User: A small protein offers a binder exposed hydrophobic groups right beside charged side chains. How can a nanobody cover the first while satisfying the second? The target is a MoaD/ThiS family protein from a Bacteroidota bacterium.

Target sequence: MSIQVKLFGPLVDAAGKAEIKIKDIEDTFSLKQEILCQYPAMKDFIFLISVNRKIVKENSTLKSGDEIALLPPFAGG

Starting nanobody: QVQLQESGGGLVQAGGSLRLSCAASGRTFLVLLVGWFRQAPGKEREFVAAVQLYEDGTYYADSVKGRFTISRDNAKNTVFLQMNSLKPEDTAVYYCAGAETFDETTSPSDYDYWGKGTQVTVSS

The two are predicted to dock like this:
């Protein structure tokens, strides 16, 4: 039902918070679309998605209680 | 996709110190955990230490706790292993390895990327 999303690096500044909650999302593709809809400033960033502490490279089904993180690259200096 | 390069190995007397570096290049944000492993001649590769790159986790093998410290400089895509109070038993080739998981693991099979290794020799 509800999915908790942890943000890192510049994504925190773009969203104004370090964690966000998204409801009624069934997969990682839909999750990303909803996040970018709610936080358009994040469209300027490249990031990977992890599900339950592991990077996912393709669309993945989500379940209630799944832990999501959005992982931008670390920028130098 | 990800290249790891170790440096800082060499010859040191027992009781001495060395600092190993692991520089990452390529698609480095695929790496969430960096571990150090070592392999002495005739032995299996064994876990030494690991650090999470996005969270604040560090992990050590019992044989090195209190003597070795793992750290990271994410801005430079580099992980360090400070080795103090070195013993002849620490002699090995040290490998840097990267994993696409946050989960702590001591198993070499869980690491996706490997450096070529750097020799550490501790003389008595």
């Amino acid at each position: 039902m509800s999915i908790q999303v942890k943000l890192f690096g510049p994504l925190v500044d773009a969203a104004g918070k370090a964690e966000i909650k998204i409801k009624d999302i069934e997969d990682t593709f839909s999750l990303k679309q909803e996040i970018l809809c709610q936080y358009p400033a994040m469209k300027d960033f490249i990031f990977l998605i992890s599900v339950n502490r592991k990077i996912v490279k393709e669309n993945s089904t989500l379940k209630s209680g799944d832990e999501i993180a959005l992982l931008p690259p670390f920028a130098g200096g | 996709q990800v290249q790891l390069q170790e440096s800082g190995g060499g010859l040191v007397q027992a009781g001495g110190s060395l600092r190993l570096s692991c520089a990452a290049s390529g698609r480095t944000f695929l790496v969430l955990l960096v571990g150090w492993f070592r392999q002495a001649p005739g032995k299996e590769r064994e876990f030494v230490a690991a650090v999470q790159l996005y969270e604040d986790g560090t992990y050590y093998a019992d044989s090195v706790k209190g003597r070795f410290t793992i750290s990271r400089d994410n801005a430079k895509n580099t992980v360090f292993l400070q080795m103090n109070s070195l013993k002849p038993e620490d002699t090995a080739v040290y490998y840097c390895a990267g994993a696409e998981t946050f989960d702590e693991t001591t198993s070499p099979s869980d690491y996706d990327y490997w450096g070529k290794g750097t020799q550490v020799t501790v003389s008595s």

Expert: Substitutions in the nanobody, numbered sequentially along its chain, let us explore that. Every structure and effect here is a prediction, with no binding measurements behind it. Each mutant is compared with the parent, the best design so far.

User: In CDR2, Y54 rests against target F8, L71 and F74 and hydrogen-bonds to the backbone of P72. Is Y54→W a gain, a loss or neutral?

Expert: A predicted loss, with no reliable pose. Tryptophan is bulkier and lacks the hydroxyl, so it may neither fit nor keep that bond.

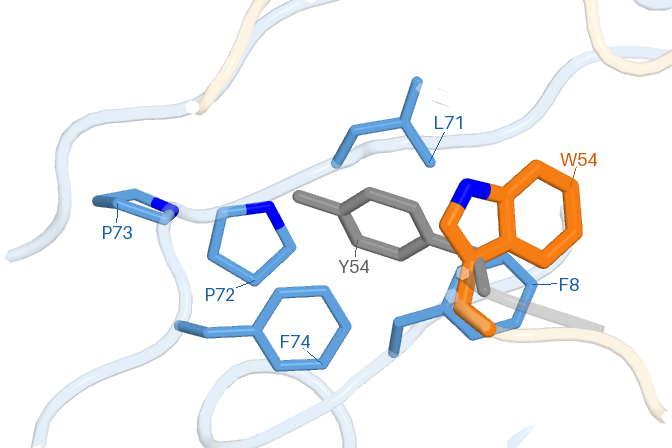
Y54→W overlaid on the parent's pose near target F8, L71 and P72, with the old side chain gray, the new orange and the target's residues blue. Throughout, dashed lines are the polar contacts of just the one model drawn; only those that persist from model to model count as bonds in the text.

User: E55 forms salt bridges with target K6 and R53, though near the like-charged E67. Which way does E55→M push binding?

Expert: Downward, in the prediction, and the placement is uncertain. Methionine cannot pair with either positive charge, which probably outweighs any relief from repulsion.

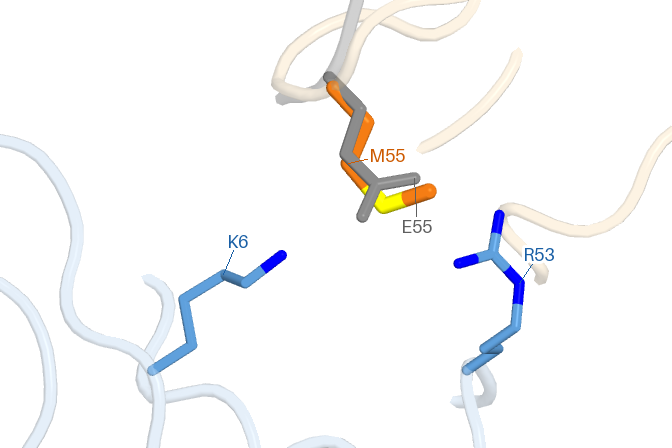
E55→M overlaid on the parent's pose beside target K6 and R53.

User: In CDR3, F102 touches target R53 and L71 and hydrogen-bonds to R53 through its backbone. How does E55→V/F102→L rank?

Expert: Below the parent in predicted binding, without a dependable pose. Losing the acid is again a suspect, but two things change at once.

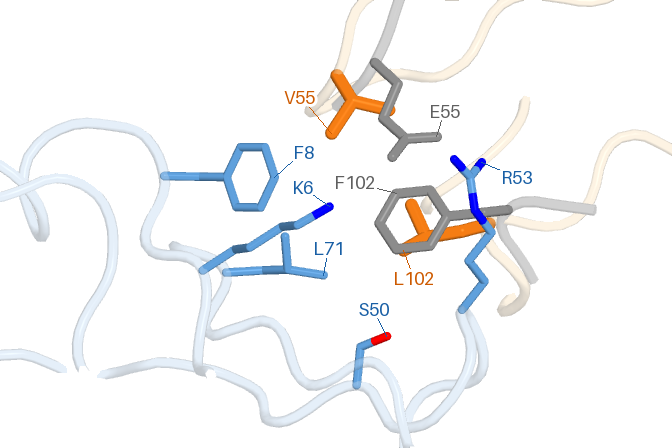
E55→V/F102→L near target K6, R53 and L71.

User: How does F102→L alone compare in affinity?

Expert: It is predicted to outperform the parent, and replaces it. Leucine keeps the backbone bonds and packing with target R53 but lets go of L71. A smaller side chain may sit more easily here. This also implicates E55→V in the previous loss.

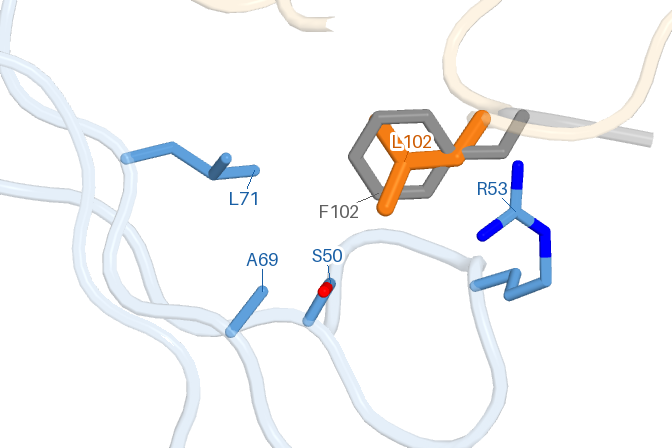
F102→L beside target R53 and L71.

User: E100 lies against target I55, bonds to its backbone and pairs with K57. How would you label E100→Y/L102→M?

Expert: A large predicted loss, with no trustworthy pose. Giving up the salt bridge may contribute, though the two substitutions cannot be separated.

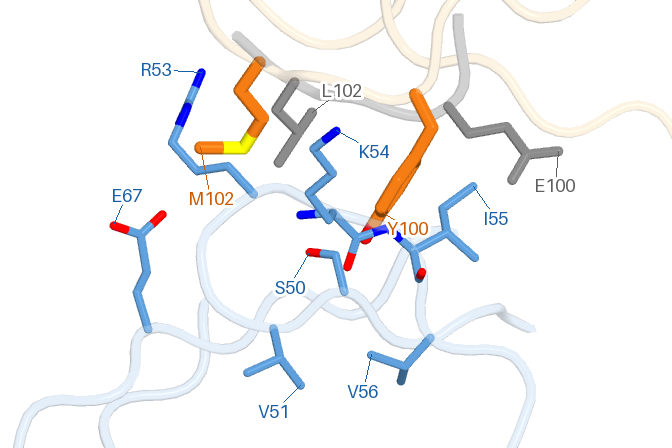
E100→Y/L102→M overlaid on the parent's pose near target R53, K54 and I55.

User: T101 hydrogen-bonds to the backbone of target R53, which L102 also holds. Where does T101→S/L102→Q move binding?

Expert: Sharply downward, by prediction, and no clear pose emerges. Both shed hydrophobic character, which could loosen this stretch of CDR3.

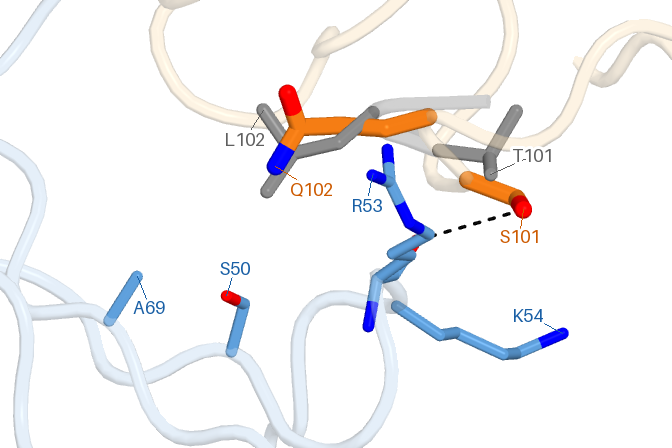
T101→S/L102→Q near target R53 and K54.

User: In CDR1, L32 contacts target I55 and L71. How does L32→A/L102→M rank?

Expert: Above the parent in modelled binding, so both carry forward. A32 only grazes target I55, while M102 keeps the backbone bonds and reaches F8, R53 and L71. Flexible methionine may take over where L32 withdraws. Contacts also shift elsewhere, so neither earns sole credit.

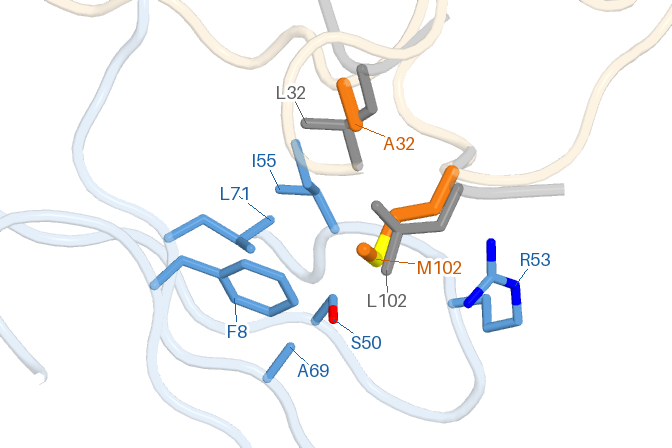
L32→A/L102→M among target F8, R53, I55 and L71.

User: T28 just brushes target L48. How does T28→L compare?

Expert: Its predicted affinity closely matches the parent's, and the parent stays. Leucine merely skims target F74 and A75, apparently burying too little to matter.

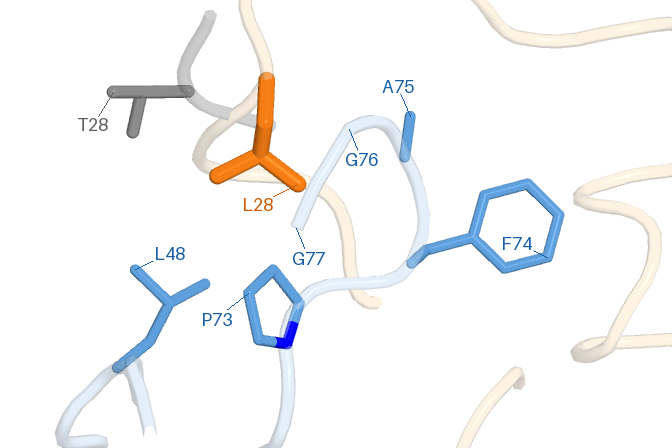
T28→L near target L48, F74 and A75.

User: The nanobody's L53 leans on target F74. Is L53→D a gain, a loss or neutral?

Expert: A large predicted loss, leaving no credible pose. A carboxylate against that ring would probably give up water without finding a partner.

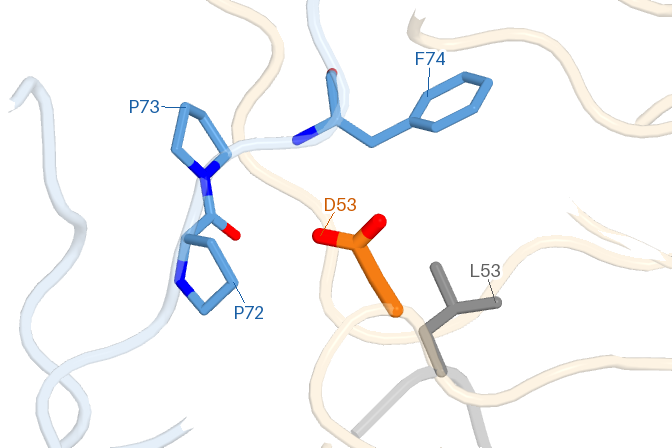
L53→D beside target P73 and F74.

User: M102 contacts target F8, R53 and L71, and D103 forms a salt bridge with R53. Which way does M102→Q/D103→E push binding?

Expert: Steeply downward in the model, with the pose unresolved. Glutamine brings a polar group to a hydrophobic spot, and the longer acid may misplace its charge. Either could be responsible.

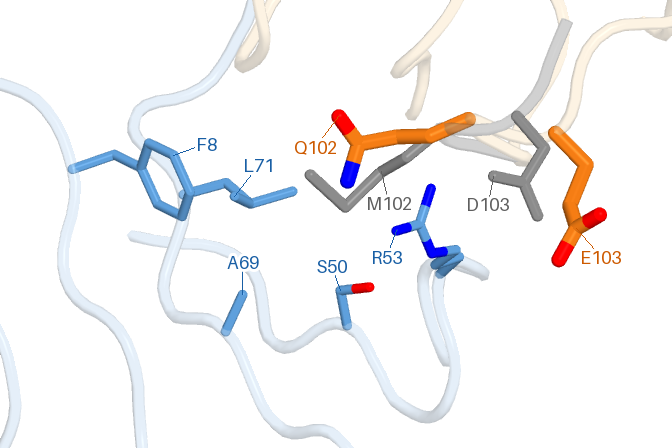
M102→Q/D103→E near target F8, R53 and L71.

User: G26 scarcely meets target G76. Where does G26→K rank?

Expert: Level with the parent in predicted binding, so it is not kept. Lysine only grazes target G76 and G77 and presumably stays in solvent, although nearby contacts rearrange.

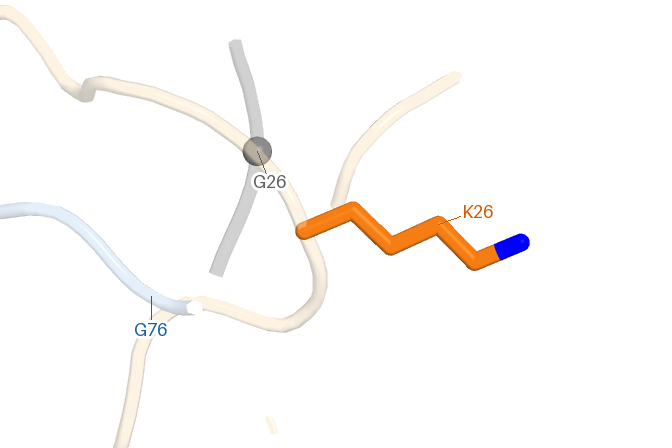
G26→K beside target G76.

User: L30 lies against target L48, I55 and K57, with T28 still brushing L48. How does T28→L/L30→F compare?

Expert: It is expected to bind better and becomes the parent. F30 covers the same three target residues, and L28 now settles against L48 and P73. Since T28→L alone is neutral, the larger ring seems important, perhaps in concert with the leucine.

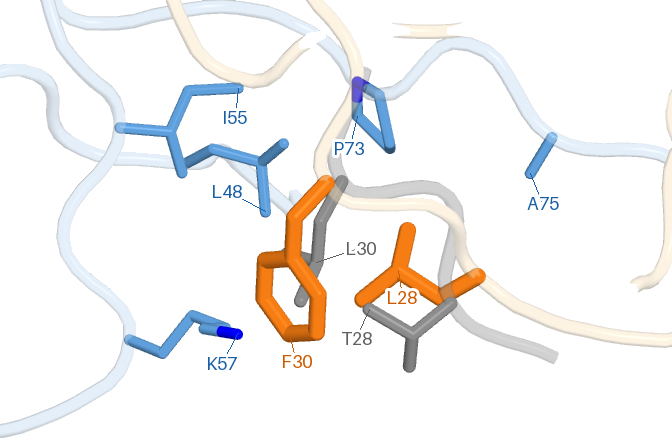
T28→L/L30→F near target L48, I55, K57 and P73.

User: V31 lightly touches target I55 and F74, and E100 still holds I55 and K57. What label does V31→I/E100→W get?

Expert: A predicted loss. I31 meets target F74, and W100 lies along K54, I55 and K57, keeping the backbone bond. The nanobody's F30 shifts toward target F47 and P72. The added packing may not repay the missing salt bridge.

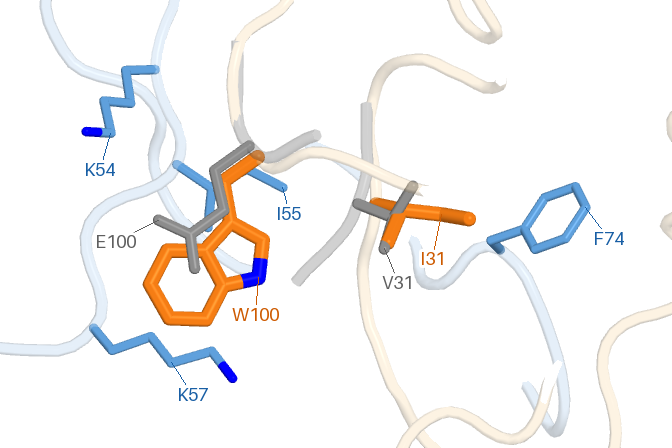
V31→I/E100→W near target K54, I55, K57 and F74.

User: E55 and M102 now both contact target F8 and R53, through a salt bridge to R53 in E55's case. Where does E55→W/M102→Y take binding?

Expert: Far downward, as computed. W55 reaches target R53, L71 and E67 but forms no salt bridge. Y102 loses its bonds to R53 and only skims K54, and the nanobody's E100 loses its backbone bond to target I55. Two big rings appear to pry CDR3 away.

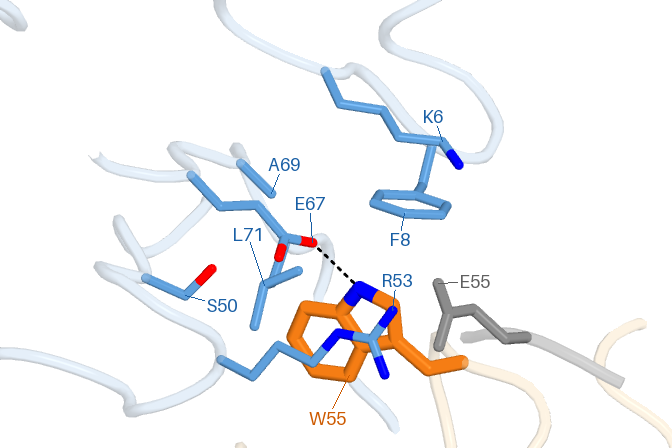
E55→W near target K6, R53, E67 and L71.

User: With V31 at the edge of target F74 and M102 against F8 and R53, how does V31→I/M102→A rank?

Expert: Below the parent in predicted binding. A102 retains one backbone bond to target R53 but none of the packing, a plausible cost. I31 again meets target F74 and the nanobody's F30 shifts as before, so V31→I may contribute to both losses.

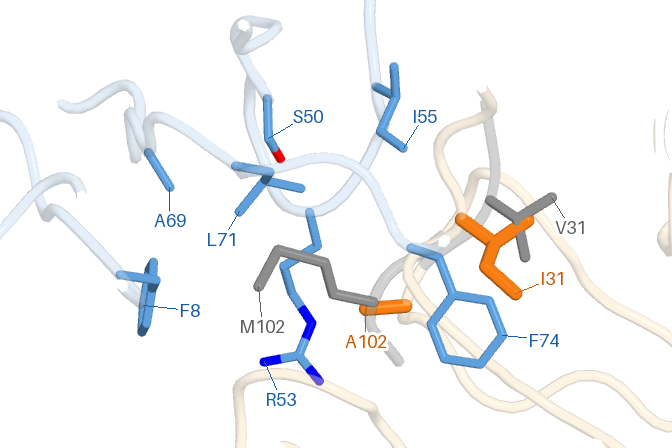
V31→I/M102→A near target F8, R53 and F74.

User: L53 touches target F74, and E100 binds target I55 and K57. How does L53→I/E100→D compare?

Expert: It outperforms the parent in predicted affinity, and both are kept. I53 stays on target F74. D100 preserves the backbone bond and salt bridge while adding packing on target K54 and I55, and the nanobody's F29 gains backbone bonds to target F74 and A75. The shorter acid may draw CDR3 closer, but neither substitution is tested alone.

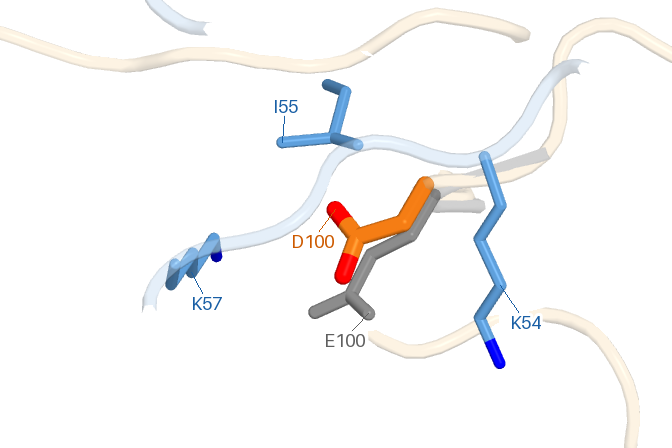
E100→D beside target K54, I55 and K57.

User: D103 rests against target R53 and pairs with its charge. Is D103→Q a gain, a loss or neutral?

Expert: A large predicted loss. Glutamine hardly reaches target R53, and extra contacts from the nanobody's M102 do not compensate. A short, charged side chain seems to matter here.

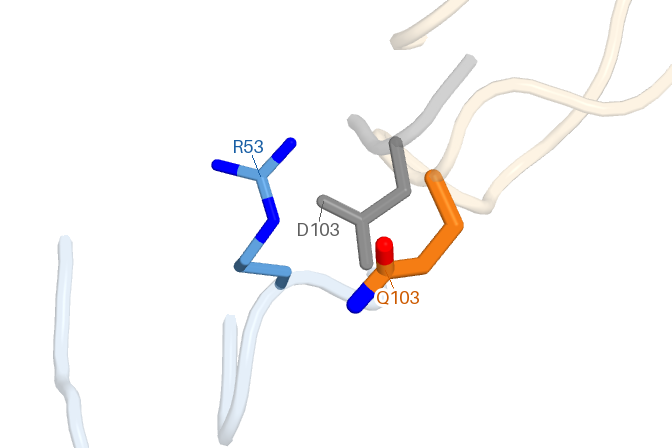
D103→Q beside target R53.

User: Which design is best overall, and what does this target want?

Expert: The best carries T28→L/L30→F/L32→A/L53→I/E100→D/F102→M. It has a confidently modelled interface and is predicted to bind far better than the start.

Final sequence: QVQLQESGGGLVQAGGSLRLSCAASGRLFFVALVGWFRQAPGKEREFVAAVQIYEDGTYYADSVKGRFTISRDNAKNTVFLQMNSLKPEDTAVYYCAGADTMDETTSPSDYDYWGKGTQVTVSS

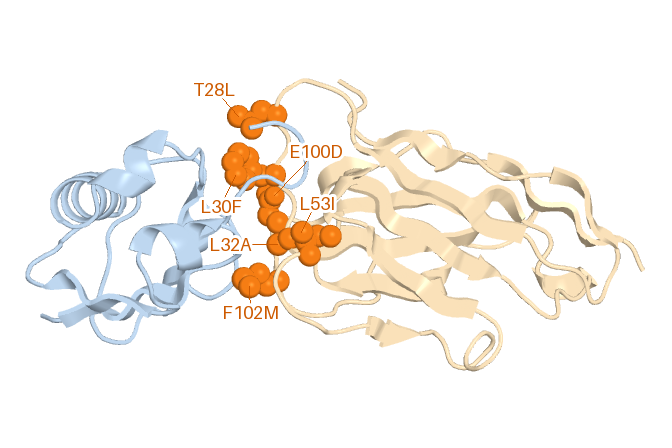
The final complex, with the target pale blue, the nanobody pale orange and the changed side chains as orange spheres.

The predictions favor hydrophobic cover on one side of the site: L28 and F30 over the target patch around I46 and P73, F29 and I53 against target F74, and Y54 on target F8 and L71, bonded to P72. On the charged side they favor acids, with E55 and D103 flanking target R53 and D100 pairing with target K57. Backbone bonds from nanobody positions 29, 100 and 102 fasten the loops, and 102 suits a medium, nonaromatic hydrophobe such as leucine or methionine, the latter alongside a small residue at 32.

They disfavor neutralizing those acids, putting a charge at nanobody position 53 or enlarging Y54 to tryptophan. Glutamine, alanine and tyrosine at 102 and isoleucine at 31 also look unpromising, though that evidence comes only from paired substitutions.